Student: The target is a DNA-packaging protein from Bacillaceae: MLDLDRIKGHLRIPHNLEDTEIQDYLDFAKQDVIEAVFDSQDPNLDMPKLEEDKLYQRAVIMLTTYYYENRMAISEVSQHESPFSVTHAIQTLRAHRDRYLCD

The starting nanobody, numbered sequentially like the target, is: QVQLVESGGGLVQAGDSLRLSCAASGLNFFLYRMGWFRQAPGREREFVASITQLGTTYYGTDSVKGRFAISRDNAKNTMYLQMNSLKPEDTAVYYCAAKNRPSSSSEYDYWGQGTQVTVSS

Folding the sequences together gives this model.
Amino acid sequence: MLDLDRIKGHLRIPHNLEDTEIQDYLDFAKQDVIEAVFDSQDPNLDMPKLEEDKLYQRAVIMLTTYYYENRMAISEVSQHESPFSVTHAIQTLRAHRDRYLCD
Amino acid sequence: QVQLVESGGGLVQAGDSLRLSCAASGLNFFLYRMGWFRQAPGREREFVASITQLGTTYYGTDSVKGRFAISRDNAKNTMYLQMNSLKPEDTAVYYCAAKNRPSSSSEYDYWGQGTQVTVSS
């Protein structure tokens, strides 16, 4: 299960001071990955099946990490592409999106 | 200092194509959802198209969706609007806008100064 505690473990955050913000980033990342993989015309998602998928979880973790690390999102230096791994994960999920759709 | 600079506008005839560009600087471009808006004289500003940081696109009306295509090149910090089969009613000032995704705000944070597109009969 991909929840706040798992994200905090990945980021090595031992305190609770930022829990609300990290939860928001996790929720945004889930929404953004779903938005990028599925069409608005698709039938209902099989959410339990999608949420158990390791590639989906990795995409969400990576995107949440980017939101957290760049939460002061004003940069004077960086051109910043989506990490290759997130882009690749999105493309792979799109190729198999039928696996996560309800009949 | 965040800057959004539109370019590519001009005077064209009905049926022509134009490609607008929006060059962004002073921001982490990947973290922003980008949008095009337009405003004709005496009209309210209207949504034309938007693109998320992961490449998902949205269009304001079916007429625009069939003729316009939004895209982005994150390596160049640039968003584009390809406008085909232009009509006189497309005449407007076109604005680039950017909205930070990991923010709680639903409003666009930054706006360009606009580029004029004029389509003659």

Tutor: All structures and binding outcomes here are computed, not measured.

Student: Binder Leu31 rests against target Tyr67 and Asn70, while binder Thr52 grazes target Glu35 and binder Thr56 hydrogen-bonds to that glutamate's backbone. Are the replacements Leu31Gly, Thr52Asp and Thr56Val bad news for binding?

Tutor: Yes, predicted binding suffers badly, with no reliable pose. Glycine removes a hydrophobic side chain, and aspartate may repel target Glu35. The starting design remains our reference.

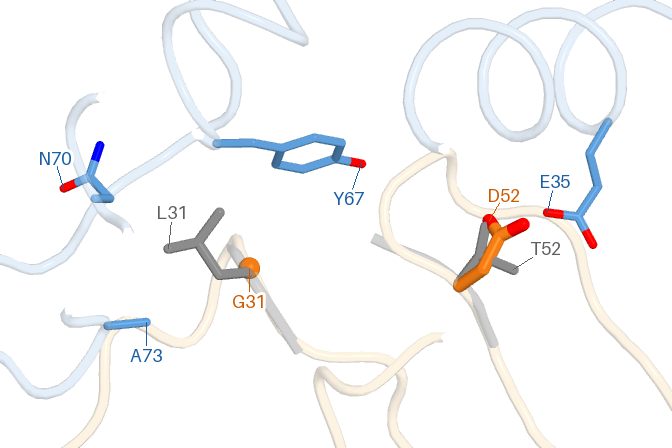
Leu31Gly and Thr52Asp overlaid on the earlier pose, with old side chains gray, new ones orange, and target residues including Glu35, Tyr67 and Asn70 blue. Here and below, any dashes link polar atoms that lie close in one sampled model; the text follows the consensus of the predictions, so the two can differ.

Student: Binder Arg101 forms a salt bridge with target Asp32; binder Leu31 and Pro102 touch target Tyr67. Your verdict on Leu31Lys, Arg101Tyr and Pro102Val: tighter, looser or the same?

Tutor: Much looser, by prediction. The pose is uncertain, but losing the salt bridge and putting charge against an aromatic surface could both hurt.

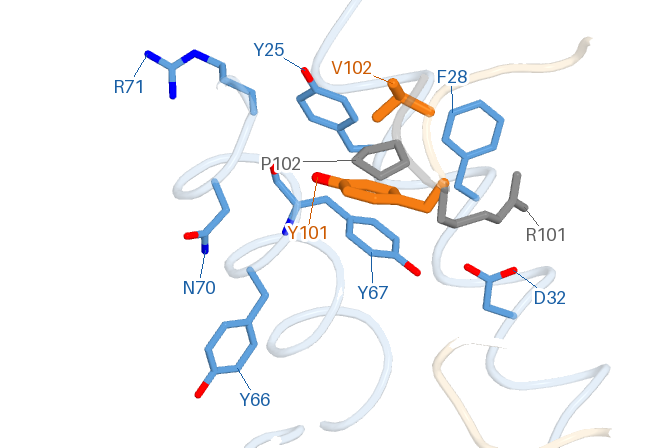
Arg101Tyr and Pro102Val overlaid near target Tyr25, Asp32 and Tyr67.

Student: Binder Gly26 has no steady partner, Thr56 holds target Glu35, and binder Pro102 meets target Tyr25 and Tyr67. With Gly26Ala, Thr56Lys and Pro102Ala, would binding strengthen?

Tutor: No, predicted binding stays about the same, so the reference stands. The lysine pairs with target Asp39 but approaches positively charged target Arg94, and the proline's packing is lost. Gains and losses may cancel.

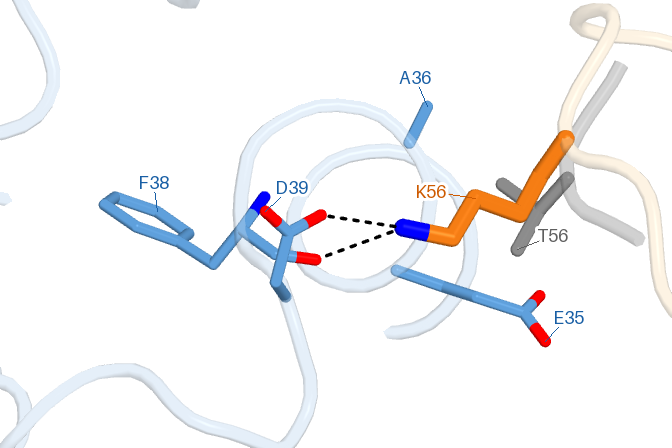
Thr56Lys beside target Glu35, Phe38 and Asp39.

Student: Binder Gly26 is free, Leu27 brushes target Ser78, and binder Tyr58 hydrogen-bonds to target Glu35. Do Gly26Arg, Leu27Gly and Tyr58Leu spell trouble?

Tutor: Yes, computed binding drops sharply, and no clear pose emerges. Leucine cannot supply tyrosine's hydrogen bond, though reshaping the CDR1 loop may also contribute.

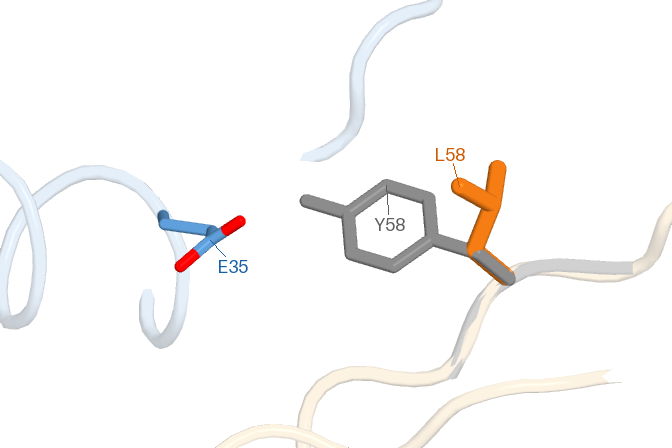
Tyr58Leu overlaid near target Glu35.

Student: Binder Gln53 hydrogen-bonds to target Asp32 and Tyr67; binder Leu27 and Thr56 meet target Ser78 and Glu35, respectively. Tighter, looser or unchanged with Leu27Thr, Gln53Arg and Thr56Lys?

Tutor: Tighter in the prediction, making this the reference. The pose shifts, and binder Arg53 lies against target Phe28 and Tyr67 while forming a salt bridge with Asp32. Binder Lys56 hydrogen-bonds to the target backbone at Glu35 and Phe38. Arginine's flat, charged tip plausibly suits an acid flanked by aromatic rings, but its contribution isn't isolated.

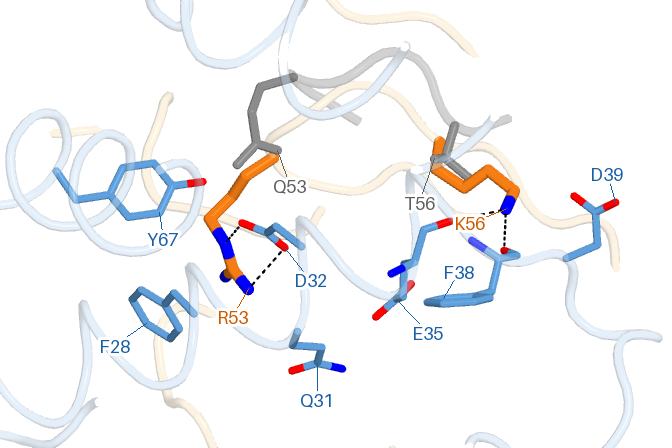
Gln53Arg and Thr56Lys with target Phe28, Asp32, Glu35, Phe38 and Tyr67.

Student: Alongside those contacts, binder Phe30 now touches target Tyr66, Tyr67 and Asn70, and binder Asn100 skims target Phe28. Would Phe30Met, Arg53His, Lys56His and Asn100Val strengthen binding?

Tutor: No, it is expected to weaken greatly. There is no dependable pose, but histidine, shorter and mostly neutral, probably cannot maintain arginine's salt bridge.

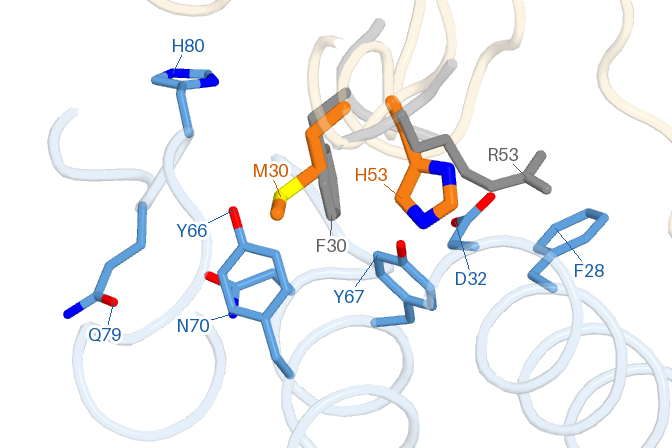
Arg53His and Phe30Met overlaid near target Asp32, Tyr66 and Tyr67.

Student: Binder Leu31 sits against target Tyr25 and Tyr67. Binder Thr52 grazes target Asp32, the partner of binder Arg53. Are Leu31Val, Thr52Ala and Arg53Lys bad news?

Tutor: Yes, modelled binding suffers heavily, leaving the pose in doubt. Lysine keeps the charge but lacks arginine's flat tip, and valine may fall short of the tyrosines.

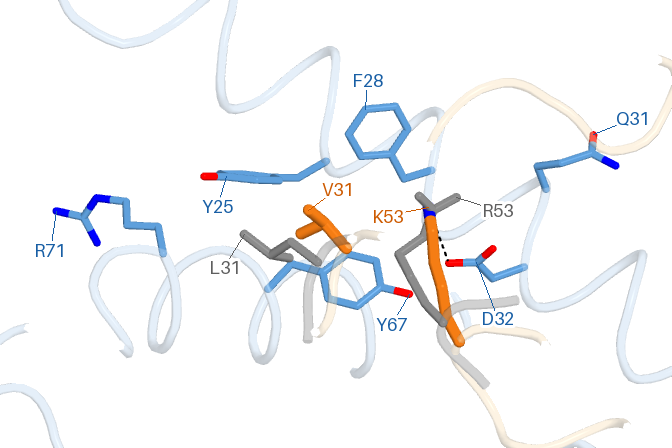
Arg53Lys and Leu31Val with target Tyr25, Asp32 and Tyr67.

Student: Binder Phe30 and Leu31 share target Tyr67, binder Leu54 contacts target Asp32 and Leu63, and binder Arg101 now only brushes target Phe28. What's the verdict on Phe30Asn, Leu31Arg, Leu54Thr and Arg101Ala?

Tutor: Far looser, as computed, without a trustworthy pose. Making these hydrophobic residues polar probably strips away useful packing.

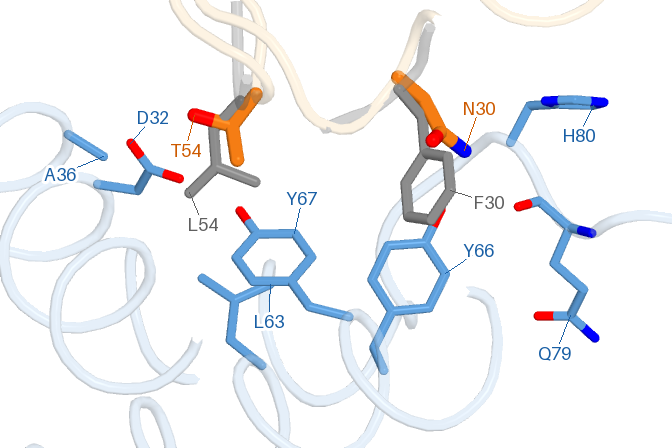
Leu54Thr and Phe30Asn overlaid near target Leu63, Tyr66 and Tyr67.

Student: Binder Asn28 hydrogen-bonds to target Arg71's backbone, while binder Arg53 and Tyr58 hold target Asp32 and Glu35. If the binder carried Asn28Asp, Arg53Asn and Tyr58Gln, would it bind more strongly?

Tutor: No, predicted binding weakens severely. Its placement is unresolved, but losing a positive charge and adding a negative one seems ill suited to this acidic site.

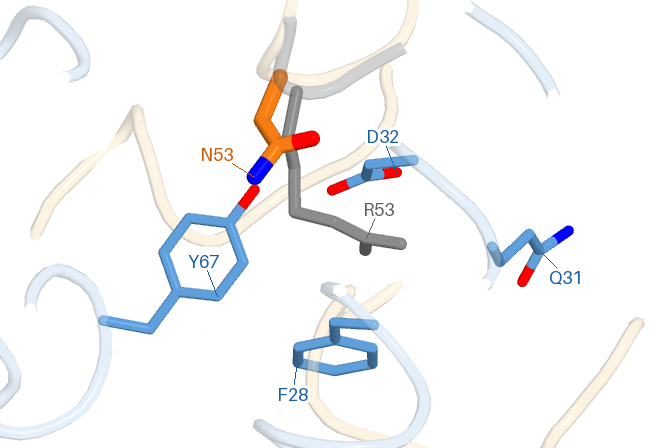
Arg53Asn overlaid near target Phe28, Asp32 and Tyr67.

Student: Binder Arg33 pairs with target Glu35, and binder Arg53 and Leu54 contact target Asp32. Do Arg33Gly, Arg53Pro and Leu54Ile hurt?

Tutor: Yes, computed binding falls steeply, with no convincing pose. Both arginines' salt bridges become impossible, and proline may distort CDR2. The isoleucine's own effect cannot be separated out.

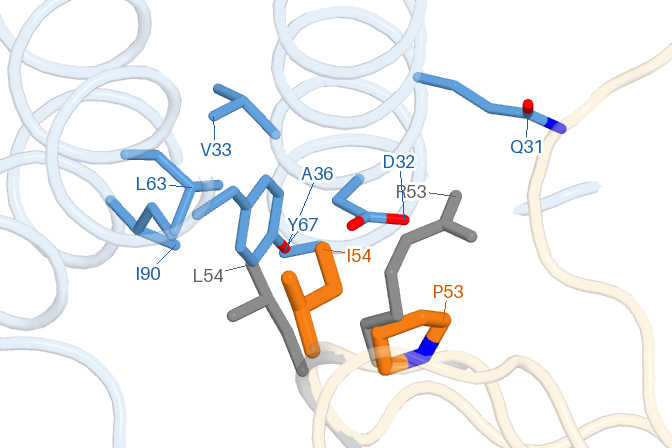
Leu54Ile and Arg53Pro overlaid near target Asp32, Leu63 and Tyr67.

Student: Binder Arg53 and Lys56 still hold target Asp32 and nearby backbone. Binder Arg101 grazes target Phe28, and binder Pro102 lies against target Asp24, Asp27 and Phe28. Tighter, looser or the same with Arg53Asn, Lys56Thr, Arg101Ser and Pro102Ser?

Tutor: Much looser, the prediction says. New contacts are uncertain, but removing so much positive charge likely reduces attraction to the acidic helix.

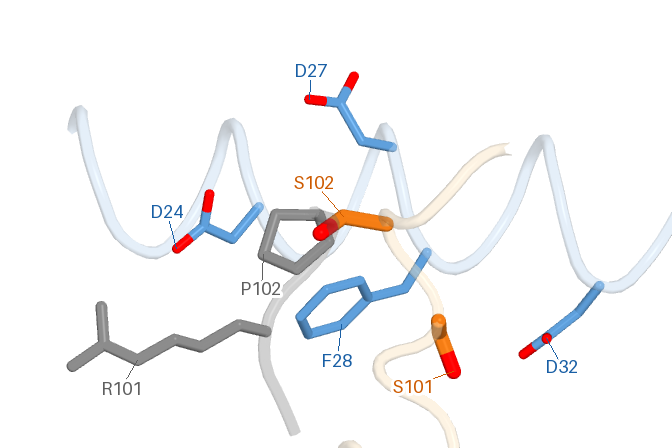
Pro102Ser and Arg101Ser with target Asp24, Asp27 and Phe28.

Student: Binder Phe30, Leu31 and Arg53 all touch target Tyr67, and binder Lys56 reaches the target backbone. Would Phe30Ile, Leu31Lys, Arg53Lys and Lys56Tyr make binding stronger?

Tutor: No, it is predicted to be far weaker, with no settled pose. Lysines may substitute poorly for both leucine and arginine against the target's aromatic rings.

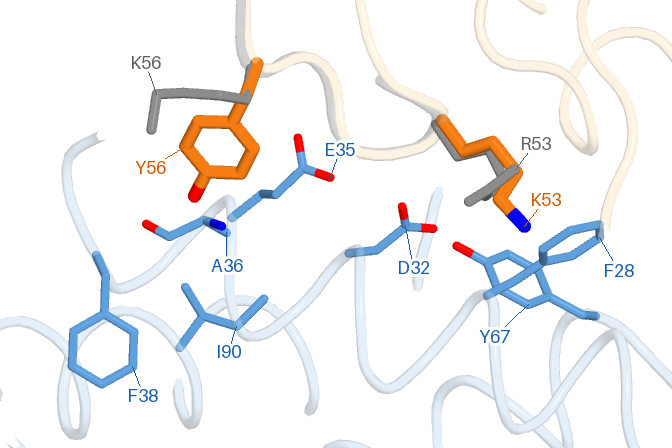
Lys56Tyr and Arg53Lys overlaid near target Asp32, Glu35 and Tyr67.

Student: Binder Thr27 and Asn100 lightly touch target Ala73 and Phe28, respectively. Binder Phe30 meets target Tyr66, Tyr67 and Asn70, and binder Lys56 retains its backbone bonds. Are Thr27Leu, Phe30Ile, Lys56Thr and Asn100Tyr bad news?

Tutor: No, good news: predicted binding rises, and this becomes the reference. Binder Ile30 fits against target Tyr66, Asn70 and Gln79, and binder Tyr100 leans on target Phe28. The restored binder Leu27 and Thr56 make only glancing contacts, while CDR1 gains hydrogen bonds to target Asn70 and Ser75. A better fit of CDR1 and CDR3 may outweigh the lysine's lost bonds.

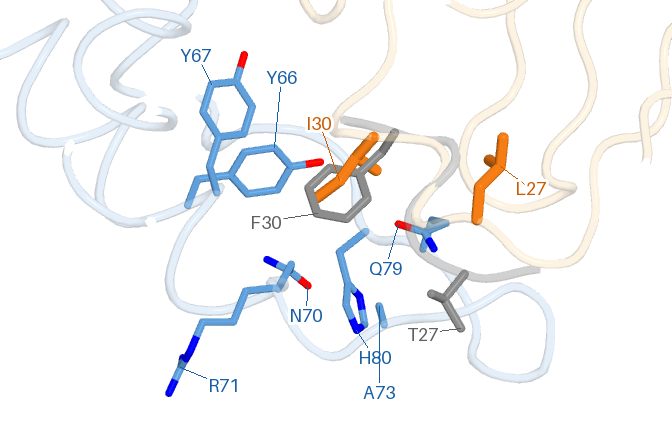
Phe30Ile and Thr27Leu with target Tyr66, Asn70, Ala73 and Gln79.

Student: Flanking that isoleucine, binder Phe29 brushes target Gln79, and binder Leu31 contacts target Tyr25 and Tyr67. Your verdict on Phe29Gln, Ile30Thr and Leu31Ile?

Tutor: Far looser, as modelled, and the pose is unreliable. Phenylalanine may support the loop's own fold, while threonine offers the target less hydrophobic surface.

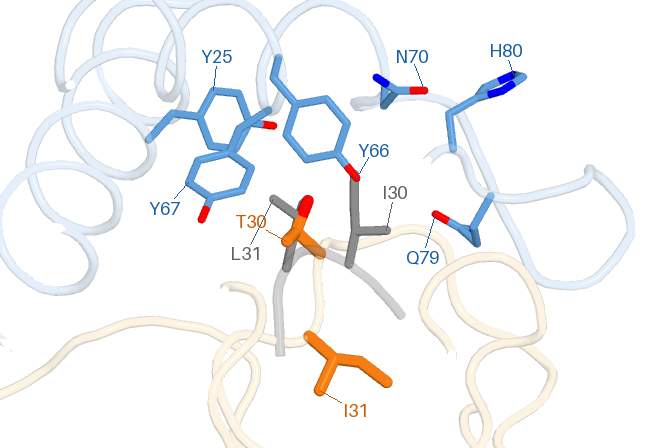
Ile30Thr and Leu31Ile overlaid near target Tyr25, Tyr66 and Tyr67.

Student: Binder Tyr58 hydrogen-bonds to target Glu35, and binder Tyr100 and Pro102 rest on target Phe28. With Tyr58Phe, Tyr100His and Pro102Arg, would binding get stronger?

Tutor: No, computed binding weakens greatly, with no credible pose. Phenylalanine lacks the hydroxyl that bonds to the glutamate, although the CDR3 replacements could matter as much.

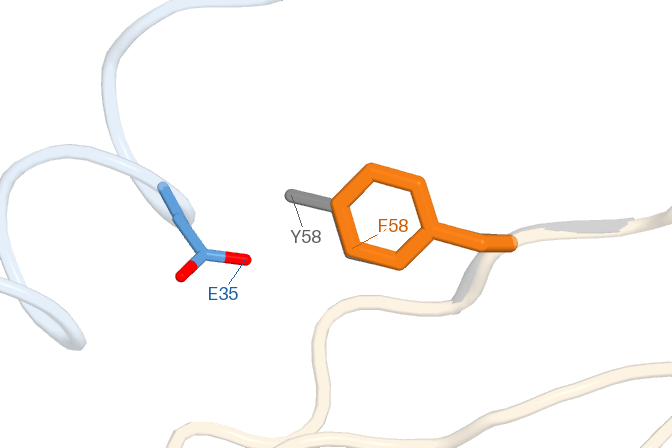
Tyr58Phe overlaid near target Glu35.

Student: Binder Asn28 hydrogen-bonds to the target backbone at Asn70, Arg71 and Ala73. Binder Leu54 touches target Asp32 and Leu63, and binder Arg101 now pairs with target Asp24. Do Asn28Thr, Leu54Ile and Arg101Gly spell trouble?

Tutor: No, predicted binding improves, and all three carry forward into the reference. Binder Thr28 keeps the backbone bonds to target Arg71 and Ala73 and nestles against both, while binder Ile54 keeps leucine's partners. The salt bridge goes, but binder Tyr100 now hydrogen-bonds to target Asp24. Glycine's flexibility may let the tyrosine settle there.

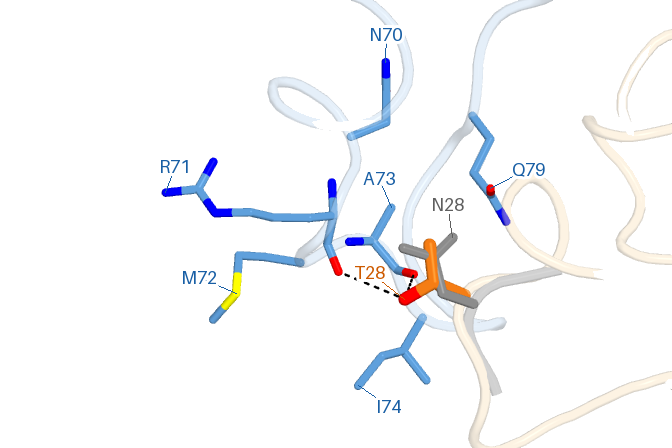
Asn28Thr with target Asn70, Arg71 and Ala73.

Student: Binder Thr28 holds that backbone, while binder Leu31, Arg53 and Tyr58 engage target Tyr67, Asp32 and Glu35, respectively. Tighter, looser or unchanged with Thr28Asp, Leu31Phe, Arg53Asn and Tyr58Glu?

Tutor: Much looser, by prediction. The arrangement is doubtful, but the new glutamate could repel target Glu35, compounding the loss of arginine's salt bridge.

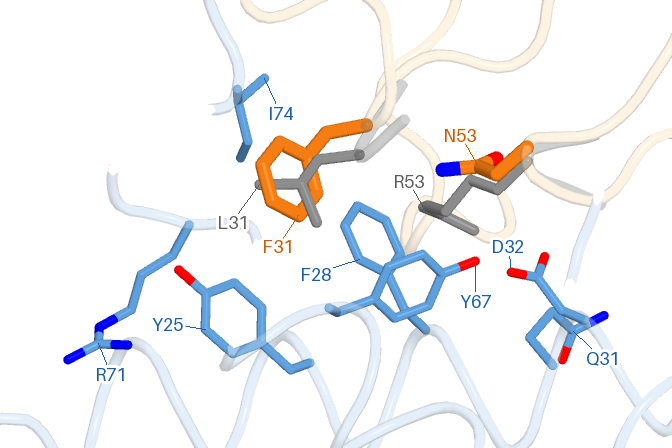
Leu31Phe and Arg53Asn with target Tyr25, Asp32 and Tyr67.

Student: Binder Arg53 and Ile54 share target Asp32, and binder Gly101 skims target Phe28. Would Arg53Asn, Ile54Leu and Gly101Ser strengthen binding?

Tutor: No, expected binding drops sharply, without a firm pose. Leucine occupies position 54 in earlier references, so suspicion falls more on the short, neutral asparagine, though serine may contribute.

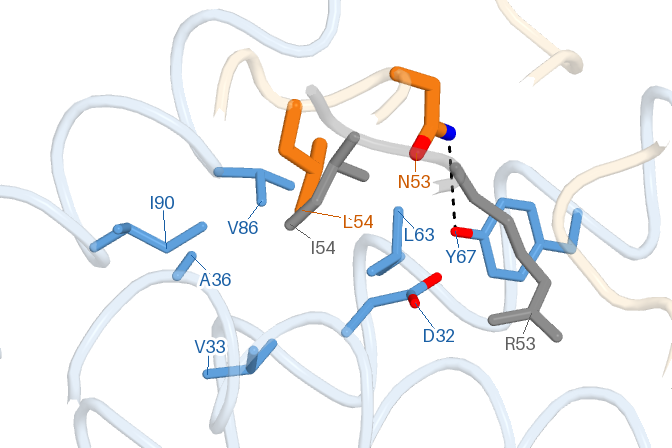
Ile54Leu and Arg53Asn with target Asp32, Leu63 and Tyr67.

Student: Binder Gly26, Phe29 and Gly101 lightly touch target Ser75, Gln79 and Phe28, respectively, and binder Ser103 hydrogen-bonds to target Gln31. Are Gly26Asn, Phe29Tyr, Gly101Phe and Ser103Tyr bad news?

Tutor: Yes, predicted binding suffers badly, and the nanobody sits differently. Binder Tyr29 and Phe101 land by target Asp32 and Glu35, while binder Tyr103 meets target Leu63, Glu81 and Ser82. The added bulk may not fit the previous arrangement; the new contacts alone don't explain the drop.

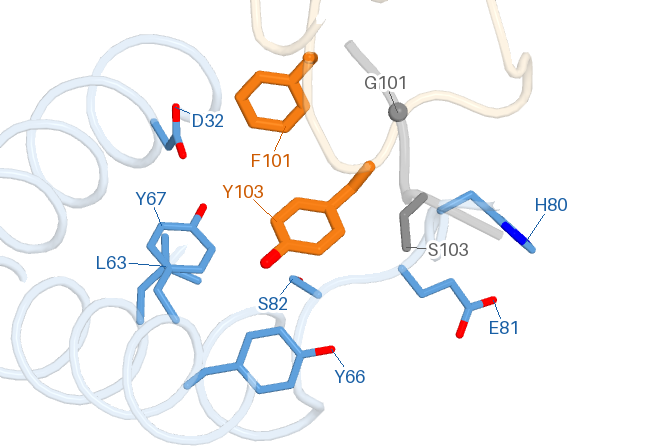
Ser103Tyr and Gly101Phe near target Asp32, Leu63 and Glu81, with the old binder overlaid on the new pose.

Student: Which design comes out best overall?

Tutor: The reference produced by Asn28Thr, Leu54Ile and Arg101Gly, which also inherits Phe30Ile, Gln53Arg and Asn100Tyr. Its predicted binding is far better than the start's, and its interface is modelled with confidence.

Its sequence is: QVQLVESGGGLVQAGDSLRLSCAASGLTFILYRMGWFRQAPGREREFVASITRIGTTYYGTDSVKGRFAISRDNAKNTMYLQMNSLKPEDTAVYYCAAKYGPSSSSEYDYWGQGTQVTVSS

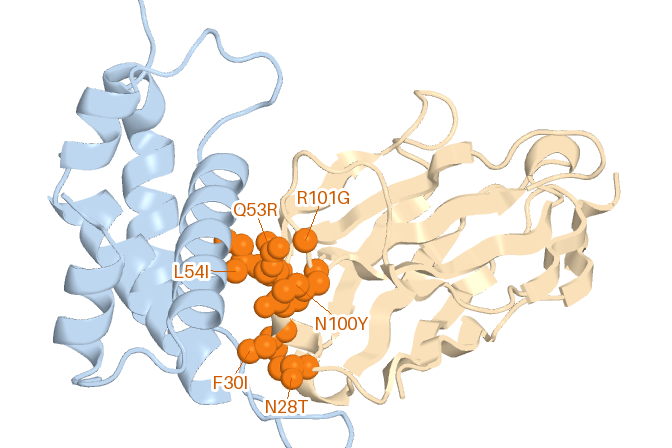
The final complex, with the target pale blue, the binder pale orange and side chains that differ from the start as orange spheres.

Student: So what does this target want from a binder?

Tutor: The predictions favor positive charges and hydrogen-bond donors facing its acidic helix. Binder Arg53 pairs with target Asp32 beside Phe28 and Tyr67, and binder Arg33 and Tyr58 hold target Glu35. Binder Tyr100 offers a hydrogen bond to target Asp24 and a ring to target Phe28, while the small binder Ser103 bonds to target Gln31.

Next to these, they favor branched hydrophobic side chains: binder Ile30 on target Tyr66, binder Leu31 on target Tyr25 and Tyr67, and binder Ile54 on target Leu63. Small polar residues, binder Thr28 and framework Asn77, bond to the backbone of the adjoining target loop.

They disfavor replacing binder Arg53, even with lysine, replacing binder Leu31 or Tyr58, adding acids near the target's own, and crowding binder positions 101 and 103 with rings. Every design changes several residues together, so these preferences are inferred from combinations rather than established position by position.